Researcher: The target is a bacterial RelE/StbE family mRNA interferase toxin: MKLNWSSSYKRAFKRTVKINPDAQQKIITVMEKLSIDPFSLELKTHKLKGILENSWACAAGYDLRIIFNFVKNTETSEAEILLIDIGTHDQVY

The starting design is a 65-residue minibinder: QIVDIGGIEIPAEDLRRIFREYLRDLDRAVREFLRELGLSPSDPRVQEIRRQLFQFFIEAIMEEQ

Predicted starting complex, target first:
Amino acid sequence: MKLNWSSSYKRAFKRTVKINPDAQQKIITVMEKLSIDPFSLELKTHKLKGILENSWACAAGYDLRIIFNFVKNTETSEAEILLIDIGTHDQVY
Amino acid sequence: QIVDIGGIEIPAEDLRRIFREYLRDLDRAVREFLRELGLSPSDPRVQEIRRQLFQFFIEAIMEEQ
Repeated sequence: MKLNWSSSYKRAFKRTVKINPDAQQKIITVMEKLSIDPFSLELKTHKLKGILENSWACAAGYDLRIIFNFVKNTETSEAEILLIDIGTHDQVY
Repeated sequence: QIVDIGGIEIPAEDLRRIFREYLRDLDRAVREFLRELGLSPSDPRVQEIRRQLFQFFIEAIMEEQ
């Protein structure tokens, strides 16, 4: 499944890595796994509730979550992933 | 020698080192995941996502503050 990322996701990645440099490789690894099989059990992918009810989260190591949406490519009709945000449990939920 | 990636200039040798380390570390981290799914690292979809992730990595590191 193709990945897309917002400028806010890039900023969140840079901020997260600045705080915890070890998170860099872990986040990139999880991004590959998410693209290949977003519902793999180890990712703990789940749909969010409340304000983020149309969004999903997966575990990104440490106490981090990646927030994303499934989106449809209008040209190919294939599902793609739009990466929106990264944060700890308290920052995201 | 200087390489221009998306308006960011980086010495070519630094880019080669970064790319080599990126591929090695990523392959090691996801090898068992791919195996459990019956996927080869040489699968075109795996290769394409890794190319996209390297571009993300370069953009995230090389973008201005």

What is the site like?

Modeller: It is mostly helical. Binder helix 1 runs along target Q25, I28, T29, E32, K33 and I36. Helix 2 covers a hydrophobic patch including target W5, Y9, F13 and M31, with lysines K10 and K14 at its edge. All structures and binding effects here come from prediction, not measurement.

Researcher: Weaker or stronger: the binder with F33L and A60L?

Modeller: Much weaker, by prediction, with no reliable pose. Binder F33 in helix 1 had rested on target K33, I36, S40 and E42, and A60 in helix 2 on target F13. One side chain shrinks and the other grows, so this step cannot separate their effects.

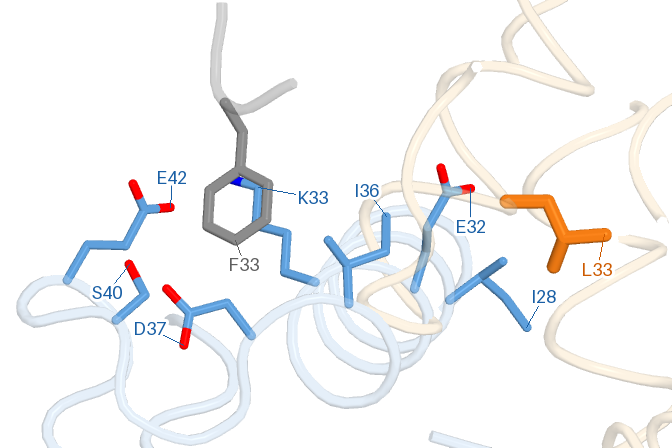
F33L on the parent's pose near target K33 and I36, with the old side chain gray, the new one orange and target residues blue. These views use one predicted model apiece and draw its polar contacts as dashes; the text follows the consensus of the predictions, so the two can differ.

Researcher: Does the Y22S, L53F, A60F variant lose or gain affinity against the parent sequence?

Modeller: It is predicted to lose a great deal, and its placement is uncertain. In the parent, binder Y22 meets target I28, L53 meets target M31 and E32, and A60 meets target F13. Removing one ring and adding two may spoil the fit.

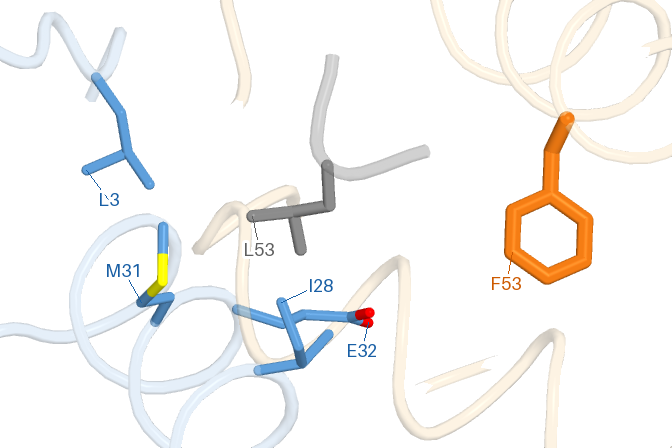
L53F on the parent's pose near target M31 and E32.

Researcher: What do I61G and E63D do to binding?

Modeller: They weaken predicted binding sharply, leaving no dependable pose. Binder I61 only grazed target Q24, but glycine could loosen helix 2. Aspartate shortens the reach of binder E63, which formed a salt bridge with target K14.

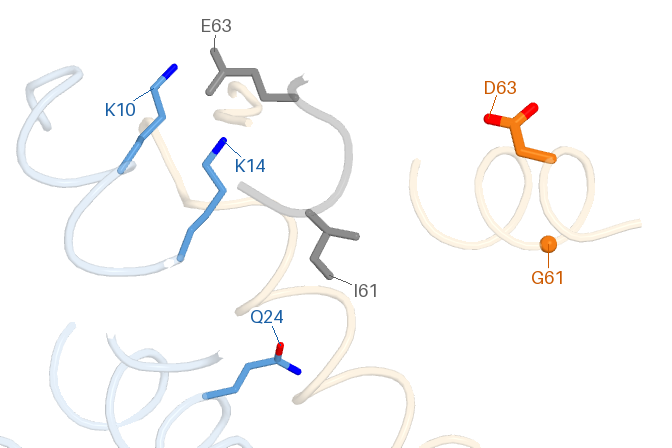
I61G and E63D on the parent's pose near target K14 and Q24.

Researcher: Weaker or stronger with L26I and A60L?

Modeller: Weaker, as modelled. Binder residue 26 moves from target E32 to I28, and L60 reaches target K10 and K14 as well as F13. Binder D25 loses its backbone hydrogen bond to target Q25, and binder V30 leaves target K33. The added bulk may disturb helix 1's seating.

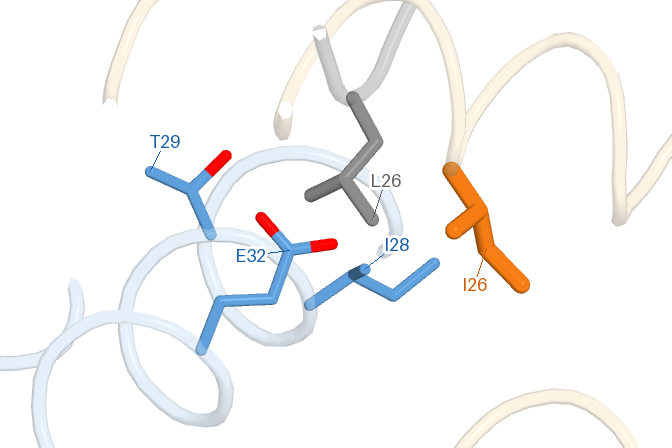
L26I near target I28, T29 and E32.

Researcher: Is affinity lost or gained with A29R, L34S and R50M?

Modeller: Lost, in the prediction. Binder A29 sat against target T29, whereas arginine hydrogen-bonds to target Q25 and T29 and pairs with target E32. But M50 gives up the binder's original salt bridge to that glutamate, and S34 drops a marginal contact. The pose shifts, and binder L26 and V30 leave target E32. The new polar bonds apparently do not compensate.

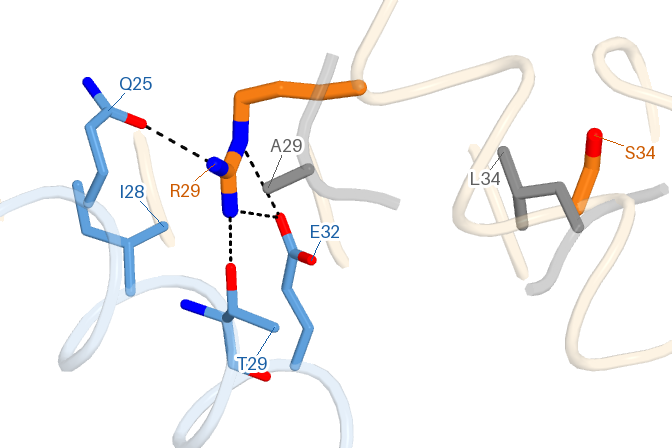
A29R and L34S near target Q25, T29 and E32, with the old binder laid onto the new pose.

Researcher: How do L37E and Q52V affect binding?

Modeller: Computed binding falls steeply, with no trustworthy pose. Binder L37 brushed target I36 and D37, so glutamate might be repelled by that aspartate. Binder Q52 lay near target K2, L3 and W5, where valine offers no side-chain hydrogen bond and also suits a helix less well.

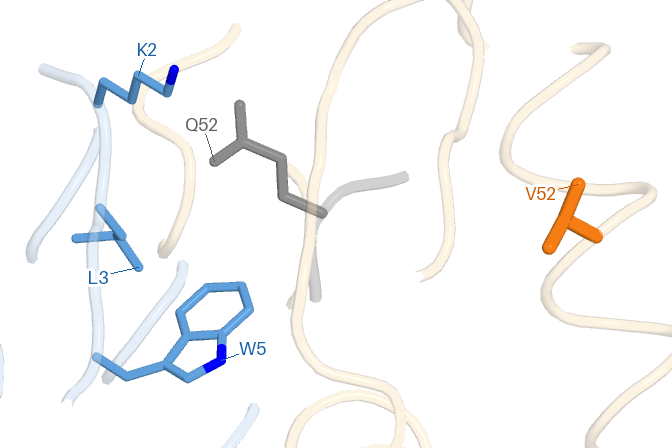
Q52V on the parent's pose near target K2, L3 and W5.

Researcher: Weaker or stronger: F56W with E59I?

Modeller: Predicted weaker, in a different pose. Binder F56 nestled among target W5, Y9, K10, F13, I28 and M31, but tryptophan finds no stable contact, perhaps being too large. Binder residue 59 exchanges a salt bridge with target K10 for packing on target Q24 and I28.

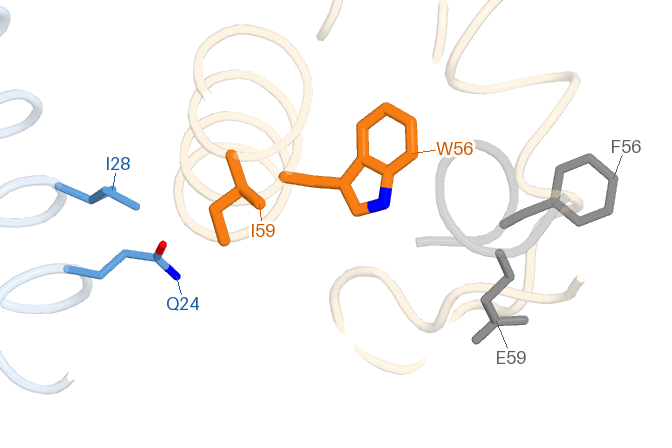
F56W and E59I with target Q24 and I28, the old binder laid onto the new pose.

Researcher: Does V30T lose or gain affinity?

Modeller: It gains predicted affinity and becomes the parent sequence. Threonine keeps valine's packing against target E32 and K33 and adds a hydrogen bond to that glutamate. Binder L26 also picks up target I28 and T29. A similar shape bearing a hydroxyl seems to suit these charged neighbours.

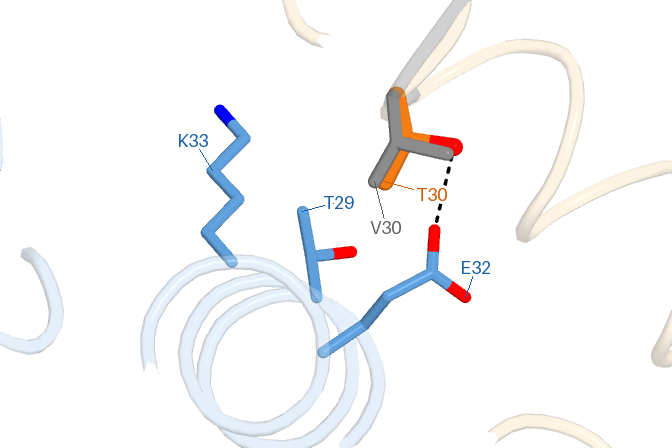
V30T near target E32 and K33.

Researcher: What does A60Q do to binding?

Modeller: It greatly weakens modelled binding, and no clear pose emerges. Binder A60 lies against target F13 and K14. This mutation comes alone, so the position itself matters, probably because there is little room.

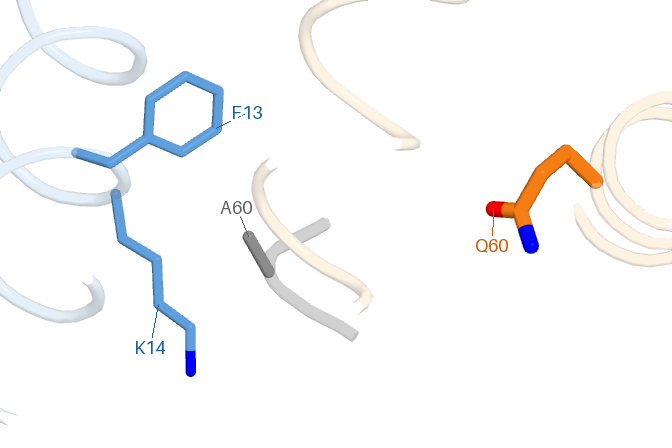
A60Q on the parent's pose near target F13 and K14.

Researcher: Weaker or stronger with Y22W and R50Y?

Modeller: Far weaker, by prediction. Binder W22 still meets target I28, and Y50 still meets target E32, though without the salt bridge. Helix 2 gains hydrogen bonds to target L3 and W5, but binder L26 loses target I28, T29 and E32. Lost charge pairing or crowding could be responsible.

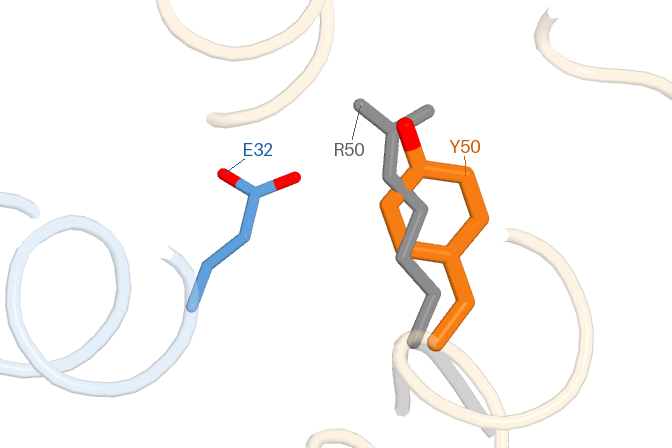
R50Y beside target E32.

Researcher: Do F33L, L37Y and I49V together lose or gain affinity?

Modeller: They gain, as computed, and all three enter the parent sequence. Binder L33 keeps target K33 and I36 and trades S40 and E42 for E32. Binder Y37 adds a hydrogen bond to target D37, which leucine could only lean on. Binder V49 keeps target S35 and swaps L3 for E32. The pose shifts, loosening binder L26 but letting binder D25 hydrogen-bond to target Q24. Credit cannot be divided, though F33L is evidently tolerable in this company.

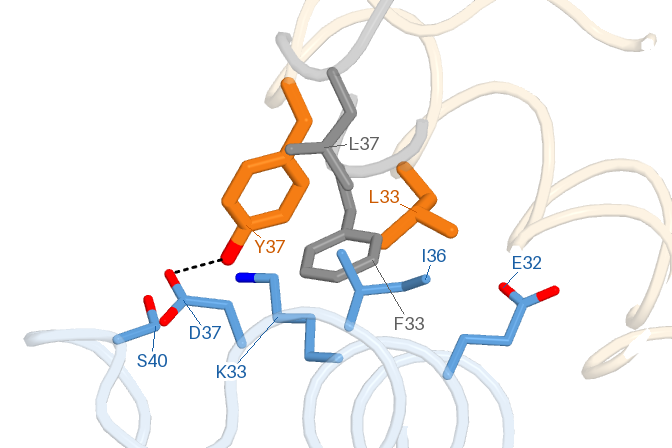
F33L and L37Y near target E32, I36 and D37, with the old binder laid onto the new pose.

Researcher: What does A60F do on its own?

Modeller: Predicted binding drops sharply, without a credible pose. Binder A60 now touches target K10 and makes a backbone hydrogen bond to target K14. A ring probably prevents so close an approach, consistent with the setbacks involving leucine and glutamine here.

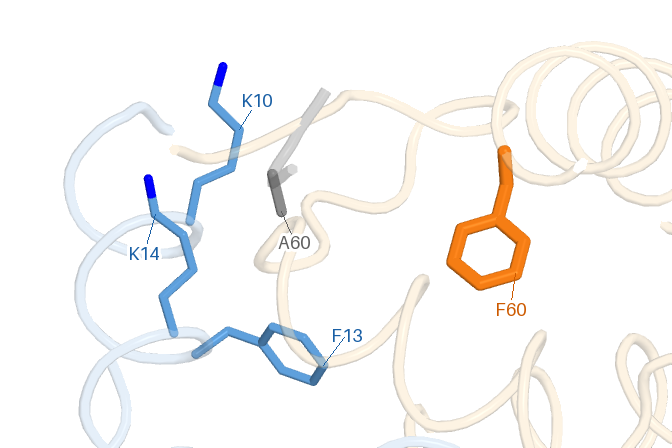
A60F on the parent's pose near target K10, F13 and K14.

Researcher: Weaker or stronger: F56H?

Modeller: Much weaker in the model, with the pose unresolved. Binder F56 sits among target W5, Y9, K10, F13 and M31. Histidine is smaller and more polar, and presumably a poor match for that largely hydrophobic pocket.

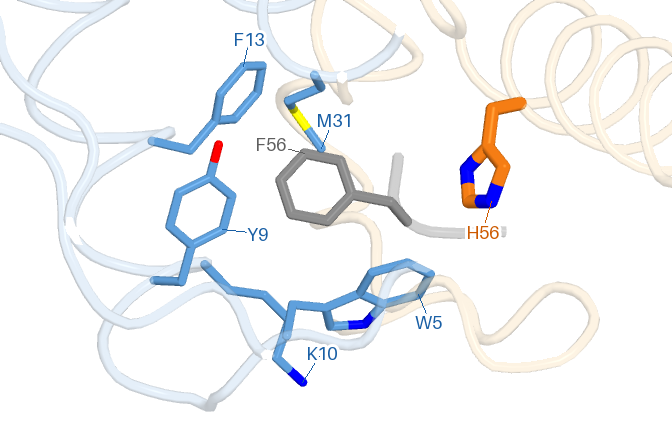
F56H on the parent's pose among target W5, Y9, F13 and M31.

Researcher: Is affinity lost or gained with D25S and F57L?

Modeller: Gained, by prediction, and both are carried forward. Binder S25 retains aspartate's hydrogen bond to target Q24 and adds a backbone one to target Q25. Binder F57 had no lasting contact, whereas leucine packs against target F13 and I28, perhaps fitting better between them. Binder Y22 also moves from target I28 to F13 and Q24. Either mutation could drive the gain.

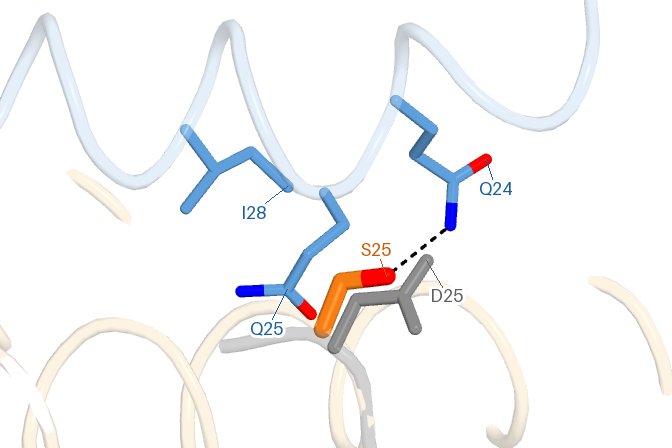
D25S near target Q24, Q25 and I28.

Researcher: What do E21S and I61L do to binding?

Modeller: They strengthen predicted binding and join the parent sequence. Binder residue 21 keeps its backbone hydrogen bond to target Q24 and, as serine, adds another. Binder residue 61 only skims target K14 either way. The new bond is a plausible cause, but leucine may also favor the helix.

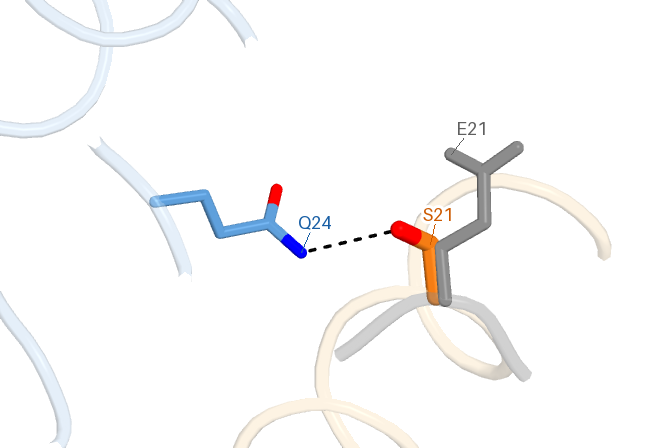
E21S beside target Q24.

Researcher: Weaker or stronger with the binder's E32Q and L53I?

Modeller: Neither, as modelled, so the parent sequence stays. Binder residue 32 remains at the fringe near target T29. Binder I53 keeps leucine's contacts with target M31 and E32 and adds L3, with no evident benefit.

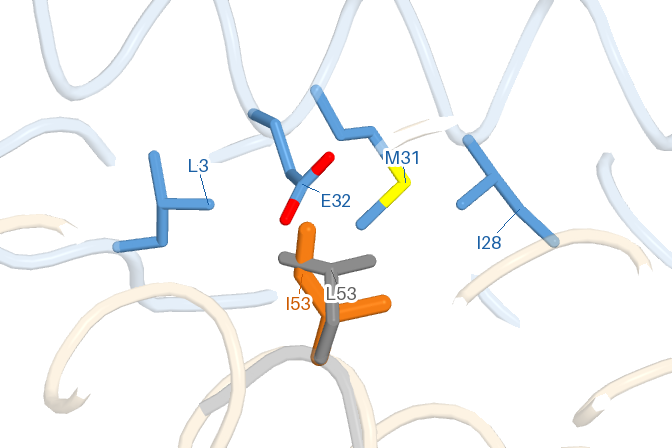
L53I near target L3, M31 and E32.

Researcher: Does the Y37I, Q65N variant lose or gain affinity?

Modeller: It loses heavily in the prediction. Binder Y37 packed on target K33 and D37 and hydrogen-bonded to the aspartate, while isoleucine meets only target I36. The pose shifts, and binder S21 loses both bonds to target Q24. Binder residue 65 is peripheral before and after, making the tyrosine the likelier cause.

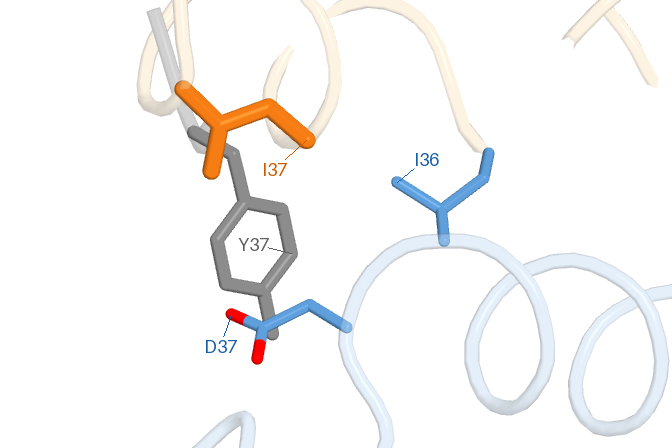
Y37I near target I36 and D37, with the old binder laid onto the new pose.

Researcher: What do the binder's E32Q, E63D and E64P do to binding?

Modeller: Nothing notable; predicted binding holds steady, and the parent sequence is retained. Binder D63 exchanges salt bridges with target K10 and R11 for one with K14, keeping the backbone hydrogen bond there. Binder A60 leaves target F13, and binder residues 32 and 64 stay marginal. Tolerance of aspartate here hints that I61G caused the earlier loss, though the parent differed.

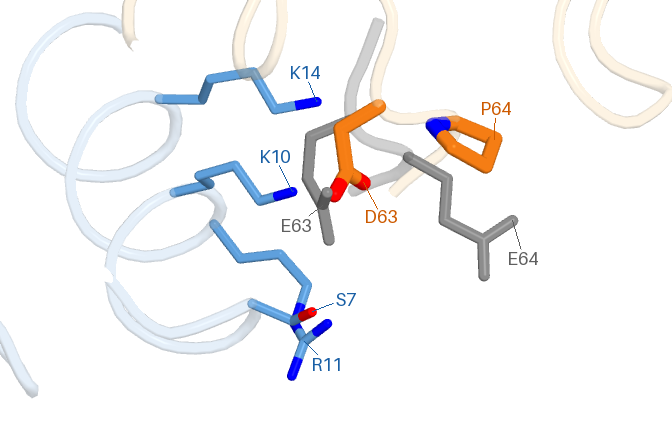
E63D and E64P near target K10, R11 and K14.

Researcher: Which design is best overall?

Modeller: The one carrying E21S, D25S, V30T, F33L, L37Y, I49V, F57L and I61L. It is predicted to bind far more strongly than the start, with a confidently modelled interface: QIVDIGGIEIPAEDLRRIFRSYLRSLDRATRELLREYGLSPSDPRVQEVRRQLFQFLIEALMEEQ

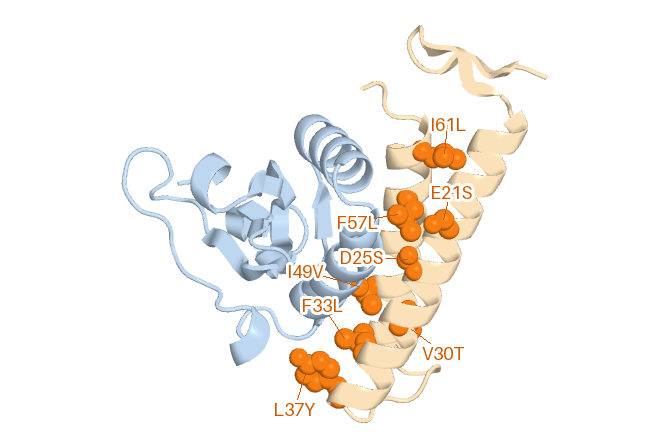
The final complex, with the target pale blue, the binder pale orange and side chains that differ from the start as orange spheres.

Researcher: What does this target want from a binder?

Modeller: The predictions favor a snug hydrophobic helix 2. Binder F56 fills the pocket around target W5, Y9, F13 and M31, flanked by aliphatic residues at binder 49, 53 and 57 and a small alanine at 60. Acidic side chains at binder 59 and 63 complement the basic edge of target K10, R11 and K14.

On helix 1, they favor hydroxyl side chains: binder S21 and S25 by target Q24 and Q25, binder T30 by target E32, and binder Y37 by target D37. Only T30 is isolated as a gain.

The clearest things to avoid are enlarging binder A60 and putting histidine at 56. Tryptophan at 56, glycine at 61, replacing R50, and glutamate or isoleucine at 37 also look unfavorable in the binder, though each comes with other mutations.